Engineer: The target is a Ralstonia redox protein, a regulator of disulfide bond formation, possibly just one domain of it. The site spans helix, strand and loop residues, and the binder is an antibody Fv.

Target: MEFQKEIDARGLNCPLPILRTKKALADMQSGEVLKVLATDPGATRDFQAFAKQTGNELLAHSEQDKVFTFYMRRR

Starting binder: VH: EVQLVQSGAEVKKPGESLKISCKGSGYTFTMYPIGWVRQMPGKGLEWMGIIQTKTSRARYSPSFQGQVTISADKSITTAYLQWSSLKASDTAMYYCARIADSGALDYWGQGTLVTVSS VL: DIVMTQTPLSSPVTLGQPASISCRSSQSLQFFEGFNDLSWLQQRPGQPPRLLIYDGSFRYSGVPDRFSGSGAGTDFTLKISRVEAEDVGVYYCMQSKQSPRTFGGGTKVEIK

Co-folded model of the target and the binder:
Amino acid sequence: MEFQKEIDARGLNCPLPILRTKKALADMQSGEVLKVLATDPGATRDFQAFAKQTGNELLAHSEQDKVFTFYMRRR
Amino acid sequence: EVQLVQSGAEVKKPGESLKISCKGSGYTFTMYPIGWVRQMPGKGLEWMGIIQTKTSRARYSPSFQGQVTISADKSITTAYLQWSSLKASDTAMYYCARIADSGALDYWGQGTLVTVSS
Amino acid sequence: DIVMTQTPLSSPVTLGQPASISCRSSQSLQFFEGFNDLSWLQQRPGQPPRLLIYDGSFRYSGVPDRFSGSGAGTDFTLKISRVEAEDVGVYYCMQSKQSPRTFGGGTKVEIK
């Protein structure tokens, strides 16, 4: 999936992956896509809740070898 | 080792154009935006704007909108600041800085002194 | 724009004594409990700025523990517990909560 910014939040635990995501999105334009890597087991649930709470769109997510990948569109 | 290396000092006359550079190394250039900061002689720091290095999309402080152009070439991991027509009031030190995931400016270039005088 | 106000303008300090620098913002910088979009920079004479503190109170890697940041919301403080000769310079706060980023006016720390 195409993206305009990437952050590496692997090794970070709640709430840090979400906080870094929020900060990255704040410097992005509406409609741009942020790719986030995370390893926190609760990350999928947290990103889904974040999308609902903020209006940023969770376009896709996946897991491979305990690494989660999220694609978030800036509202 | 993360480094931001800026182009050398410039002495210019009013009305001339100028493009100064900031080359990043030791990290994935497209993962971190670059900001530009002005420091006029004997004065404090002023935010000029930010460039998203992956897309080359810039955003400017209102005071600098239309006054400068911020750009990047990711193939050579370099950001640029340029003027189409310099003024004496553009005399200043110009820094580039990398924007960390925290939003702070974690690495800084050494600065480029631009002197504009007739 | 968020206005950042630093005090004092100049802080002459005896070697080995503490220094305290205040920064106030015109709007809250809190983006999460315990996290504020405020950083502190040090600029030694003739050098580029360097990062000391991020997120209001977190010490950047390689920064001596005599530097500490505290405060929340609109009121922030940088403290140097025991000033050393190499701490001479100008200190700036910067907010990153809202575009454009804005800096405080700077506080000059000098040895008296």

Analyst: Every structure and binding effect we discuss is a model prediction, not an experimental finding. Numbering is sequential along each chain. Binder residues carry VH or VL, and the rest belong to the target.

Engineer: Does combining VH K54G, VH S102E and VL F35Y improve complementarity with the target?

Analyst: No, predicted binding worsens. In the parent sequence, VH K54 rests against F3 and Q4, VH S102 makes a backbone hydrogen bond to K23, and VL F35 covers L16 and L19. The mutant cannot be placed reliably, so the cause is unclear. We keep the parent.

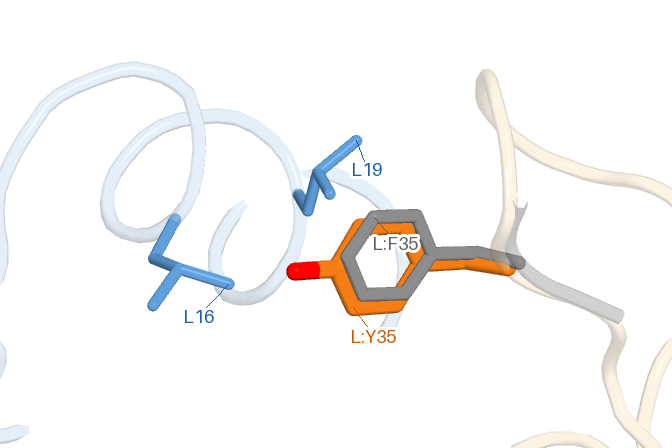
VL F35Y laid onto the parent's pose near target L16 and L19, with the old side chain gray, the new one orange and target residues blue. Only one of the repeated predictions is pictured each time, with dashes for its possible hydrogen bonds; the text counts only contacts that most of the models share.

Engineer: Which direction does binding move with VL F35Y alone?

Analyst: Upward, in the prediction, so it joins the parent sequence. Tyrosine keeps an aromatic ring against hydrophobic L16 and L19 while adding a hydroxyl. Elsewhere, VH D101 gains contact with R20 and VH M31 loses E6. The previous setback therefore probably involved one or both VH mutations.

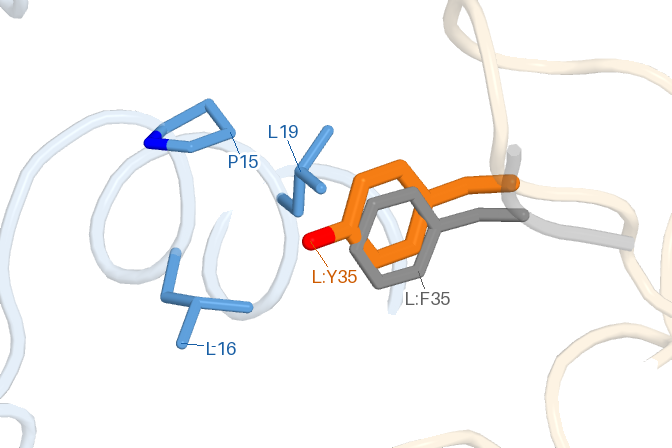
VL F35Y beside target P15, L16 and L19.

Engineer: Is VL F32L deleterious to binding?

Analyst: No, it is predicted to be advantageous, and we carry it forward. Phenylalanine touches P15 and L19, while leucine here touches only P15. VH M31 trades I7 for E6, VH R57 loses a hydrogen bond to Q29, and VH R59 approaches the similarly charged R74. These shifts do not readily explain the gain.

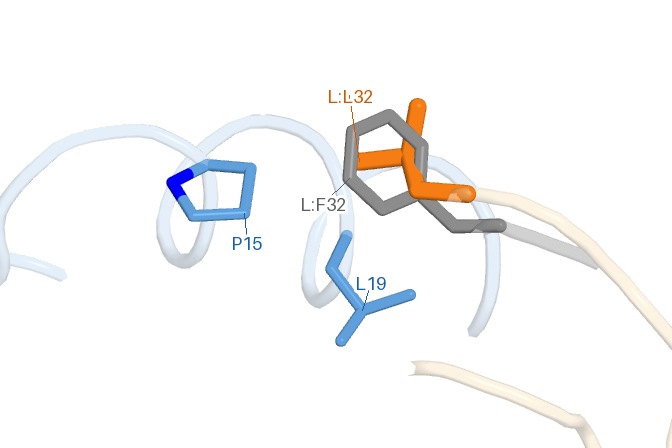
VL F32L beside target P15 and L19.

Engineer: Identify the impact of VH R57K with VL F31D on binding strength.

Analyst: Predicted strength increases greatly, and both enter the parent sequence. Aspartate at VL 31 preserves the contacts with L19 and K22, adding a backbone hydrogen bond to K22 and salt bridges to K22 and K23. VH K57 only grazes E32, giving up arginine's salt bridge there and its contact with Q29, while VH R59 moves clear of R74. An acid meeting neighboring lysines is the likeliest explanation, though neither mutation is tested alone.

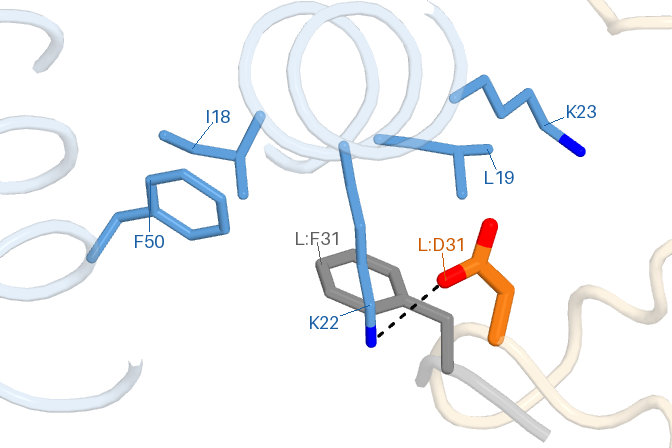
VL F31D among target L19, K22 and K23.

Engineer: Should I prioritize VH Y32F, VH T55I and VH K57R together when choosing binders to make?

Analyst: Yes, modelled binding rises, and this becomes the parent sequence. The restored VH R57 recovers Q29 and the E32 salt bridge, and hydrogen bonds to the D27 backbone. VH I55 lies against Q4 as threonine does, and neither ring at VH 32 has a lasting target contact. VH D101 gains I7, while VH R59 loses a hydrogen bond to the A26 backbone. Arginine's ability to engage several partners may help, but the credit cannot be divided.

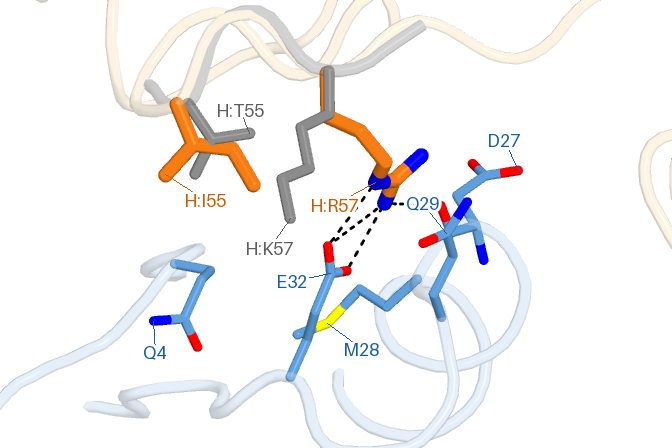
VH K57R and VH T55I with target Q4, D27, Q29 and E32.

Engineer: Do VH D101Y, VH S102Q and VL D31L improve the fit at the interface?

Analyst: No, computed binding worsens, so the parent stays. VH Y101 adds D8 to its contacts with I7 and R20, and VH Q102 retains the backbone bond to K23. However, VL L31 cannot form the lysine salt bridges. The VH M31 hydrogen bond and VH P33 contact with K5 also disappear, as does VL Y35's contact with P15. Extra bulk apparently fails to repay these losses.

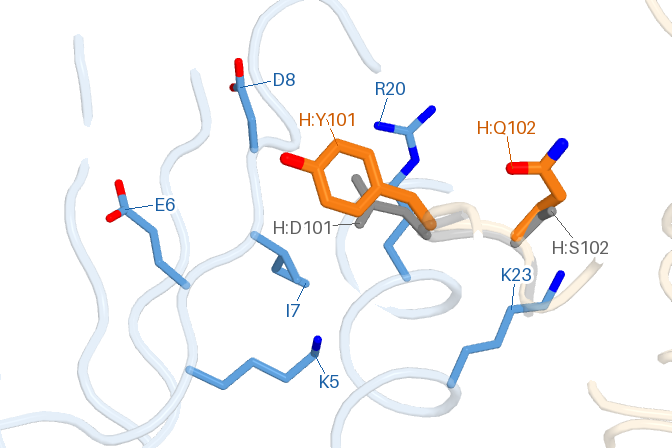
VH D101Y and VH S102Q near target I7, D8, R20 and K23.

Engineer: Which way does binding move with VH Q52R, VL D31L and VL Q98E?

Analyst: Sharply downward, by prediction, and none is kept. VL L31 again forfeits the bridges to K22 and K23. VH R52 exchanges glutamine's hydrogen bond to the D27 backbone for contact with M28 and a salt bridge to E32, and VH R57's hydrogen bond shifts from D27 to Q29. VL 98 makes no consistent contact either way. Disturbing both the lysine pair and D27 may explain the size of the drop.

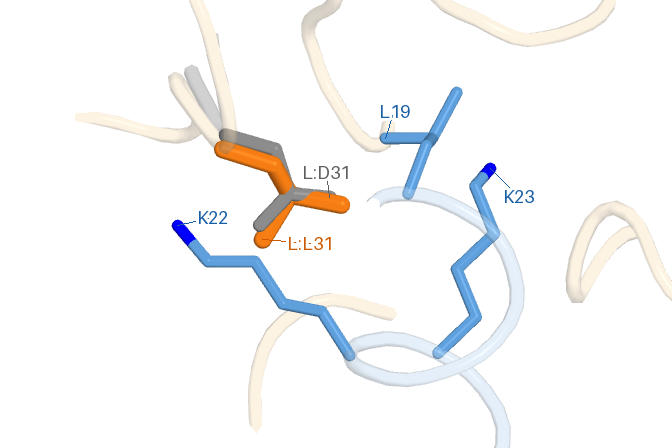
VL D31L beside target L19, K22 and K23.

Engineer: Is the combination of VH M31S, VL D31L and VL K97E deleterious?

Analyst: Yes, it is predicted to be strongly deleterious, and we discard it. VH S31 keeps the backbone bond to K5 but lacks methionine's reach to E6 and I7. VL E97 loses a glancing contact with A26. VL L31 touches K22 and K23 without pairing with their charges, and VL D37 loses its K23 bridge too. Covering lysines while removing their acidic partners is plausibly costly.

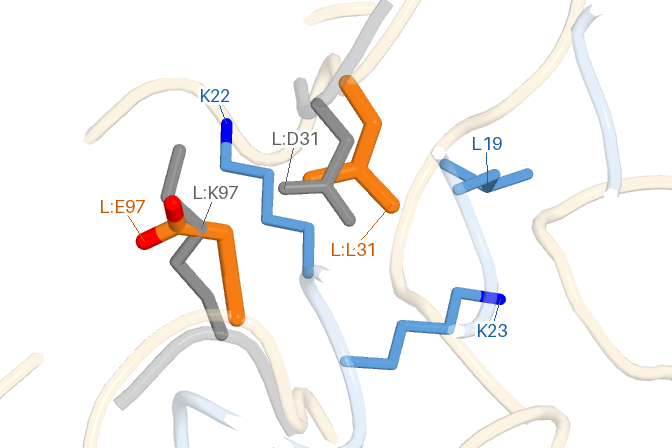
VL D31L and VL K97E with target L19, K22 and K23.

Engineer: What impact does VH D101G have on binding strength?

Analyst: Expected strength decreases steeply, so aspartate stays. It sits against I7 and R20 in the parent sequence, whereas the mutant has no dependable pose. Glycine removes the side chain and frees the backbone, so it may both cost contacts and loosen CDR-H3.

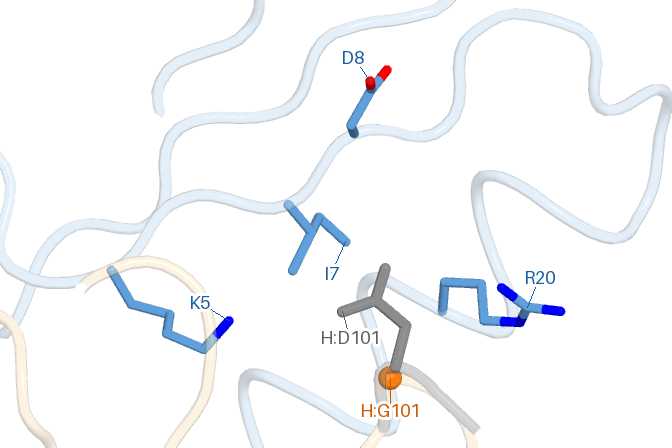
VH D101G laid onto the parent's pose near target I7 and R20.

Engineer: Should I prioritize a mutant with VH R57I, VH R59N and VH D101W?

Analyst: No, deprioritize it; predicted binding falls a long way. Its placement is uncertain, so we can only reason from chemistry. Asparagine would relieve VH R59's repulsion with R74, but isoleucine cannot replace VH R57's bridge to E32, and tryptophan may fit poorly where VH D101 meets I7 and R20.

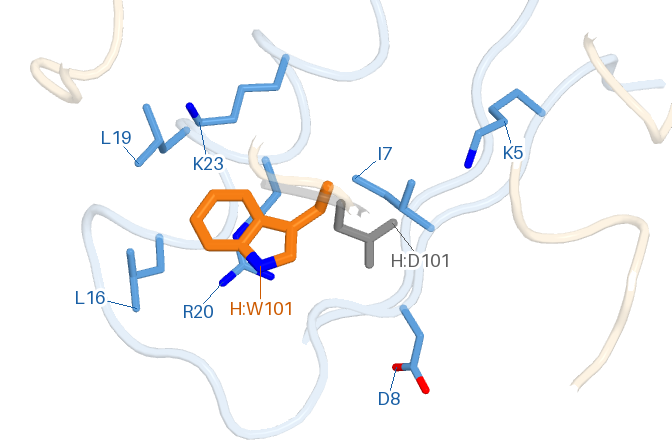
VH D101W laid onto the parent's pose near target I7, D8 and R20.

Engineer: Does VH K54S with VH D101Q improve complementarity?

Analyst: No, modelled binding is much worse, and we keep neither. Serine shortens the side chain lying along F3 and Q4, and glutamine removes a negative charge near R20. Either could matter, but no trustworthy complex emerges to show how.

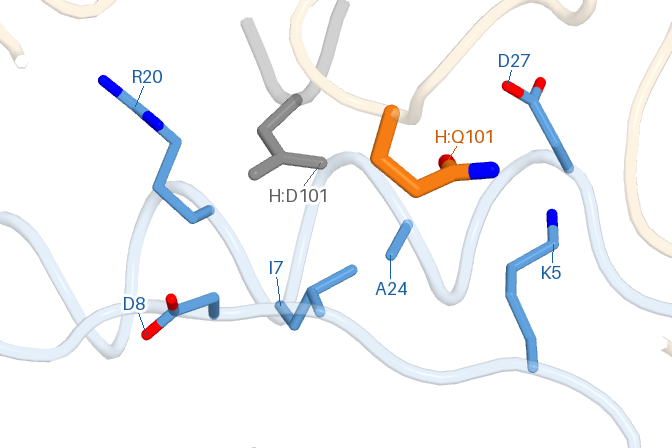
VH D101Q with target K5, I7, D8 and R20.

Engineer: Where does binding go with VH G103T and VL R101T?

Analyst: Far downward in the prediction, leaving the parent sequence in place. VH G103 just brushes K23 and may have little room for a side chain. VL R101 forms a salt bridge with D27 that threonine cannot supply. The mutant's pose is unresolved, so both explanations are tentative.

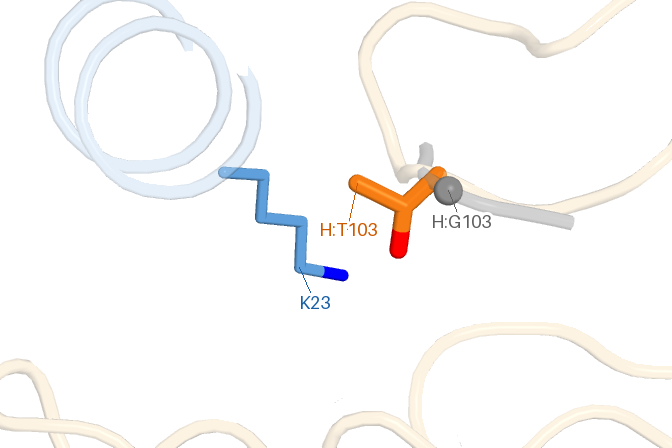
VH G103T beside target K23.

Engineer: Is VH K54R deleterious?

Analyst: No, it is predicted to be about neutral, and lysine is retained. Arginine preserves the contacts with F3 and Q4 and adds a hydrogen bond to the F3 backbone, without evident benefit. Either long, basic side chain seems to serve.

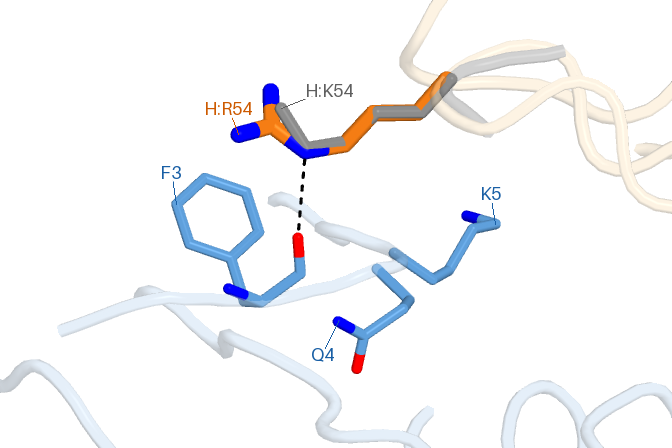
VH K54R beside target F3, Q4 and K5.

Engineer: Identify the impact of VH R59H, VH S102R and VL D31S.

Analyst: Computed binding strength decreases greatly, so we set them aside. There is no reliable pose to inspect. Histidine might ease the repulsion with R74, but VL S31 removes the charge paired with K22 and K23, and VH R102 puts a positive charge where serine bonds to K23. That lysine patch probably disfavors both changes.

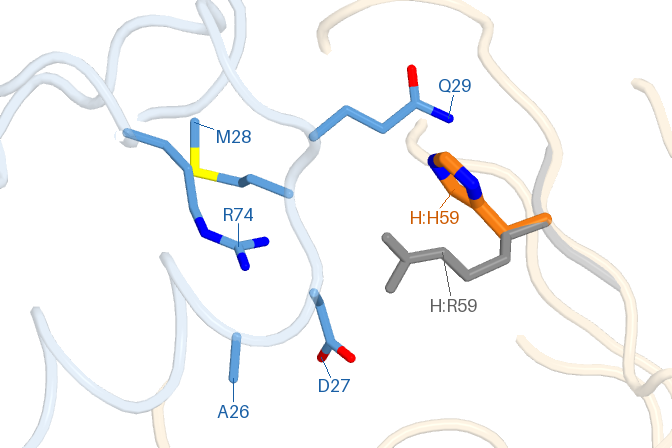
VH R59H laid onto the parent's pose near target A26, D27 and R74.

Engineer: Should VH P33N, VH I55E and VL Y35Q together be a priority?

Analyst: No, pass over them; expected binding falls heavily. In the parent sequence, VH P33 meets K5, VH I55 meets Q4, and VL Y35 covers P15, L16 and L19. More polar replacements may undo that packing, though the mutant's position is too uncertain to tell.

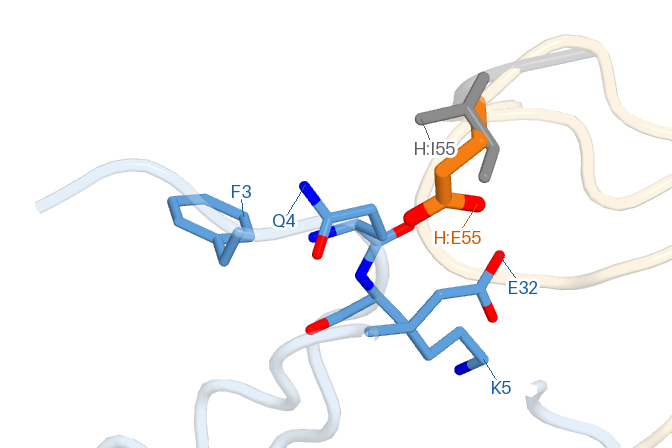
VH I55E laid onto the parent's pose near target Q4 and E32.

Engineer: Does VH I55K improve complementarity?

Analyst: No, predicted binding worsens, so isoleucine stays. Lysine keeps the Q4 contact and bridges to E2, while VH D101 gains a salt bridge to R20. But VH R57 loses its bond to the D27 backbone, VH D101 loses I7, and VL Y35 loses P15. These scattered losses seem to outweigh the new charge pairs.

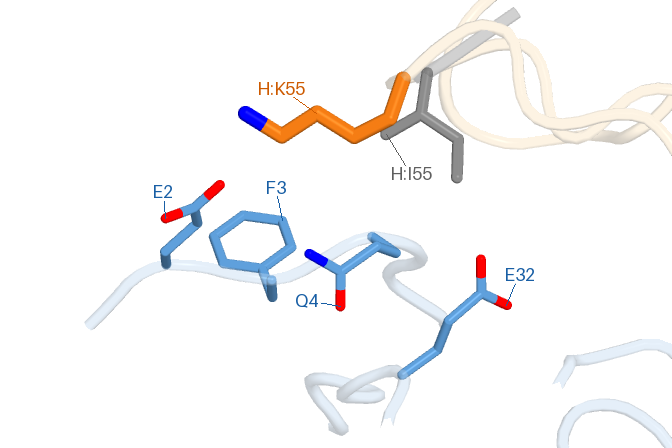
VH I55K beside target E2, F3, Q4 and E32.

Engineer: Which design is best overall?

Analyst: The one carrying VH Y32F, VH T55I, VL F31D, VL F32L and VL F35Y, with VH 57 back at its original arginine. It is predicted to bind far better than the start, and its interface is modelled with confidence.

Final binder: VH: EVQLVQSGAEVKKPGESLKISCKGSGYTFTMFPIGWVRQMPGKGLEWMGIIQTKISRARYSPSFQGQVTISADKSITTAYLQWSSLKASDTAMYYCARIADSGALDYWGQGTLVTVSS VL: DIVMTQTPLSSPVTLGQPASISCRSSQSLQDLEGYNDLSWLQQRPGQPPRLLIYDGSFRYSGVPDRFSGSGAGTDFTLKISRVEAEDVGVYYCMQSKQSPRTFGGGTKVEIK

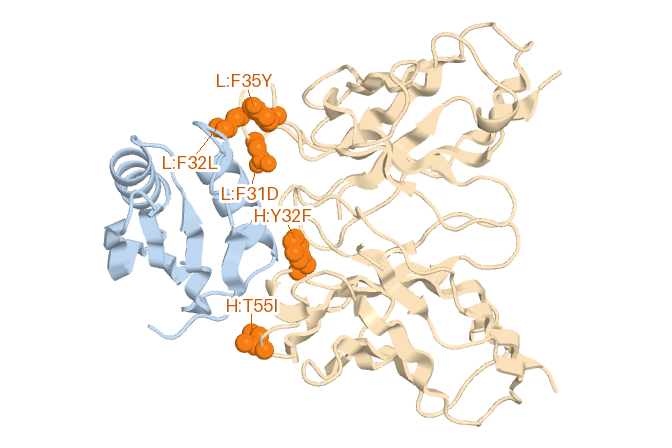
The final complex, with the target pale blue, the binder pale orange and side chains that differ from the start as orange spheres.

Engineer: What does this target want from a binder?

Analyst: The predictions favor acids around its helical lysines, with VL D31 pairing with K22 and K23, and VL D37 and VL D55 with K23. On the neighboring hydrophobic patch of P15, L16 and L19, they prefer leucine at VL 32 and tyrosine at VL 35 to phenylalanine.

The favored design meets the target's acids with arginines, VH R57 at E32 and VL R101 at D27, while VH Q52 bonds to the D27 backbone. From F3 to I7, it relies on packing by VH M31, VH P33, VH I55 and a lysine or arginine at VH 54. In CDR-H3, it keeps VH D101 against I7 and R20, followed by small residues.

The predictions argue directly against glycine at VH 101 and lysine at VH 55. Less directly, through combined mutations, they discourage removing the charges at VL 31 and VL 101 or making the packing residues more polar. An added salt bridge or hydrogen bond does not ensure better predicted binding, especially when existing contacts give way.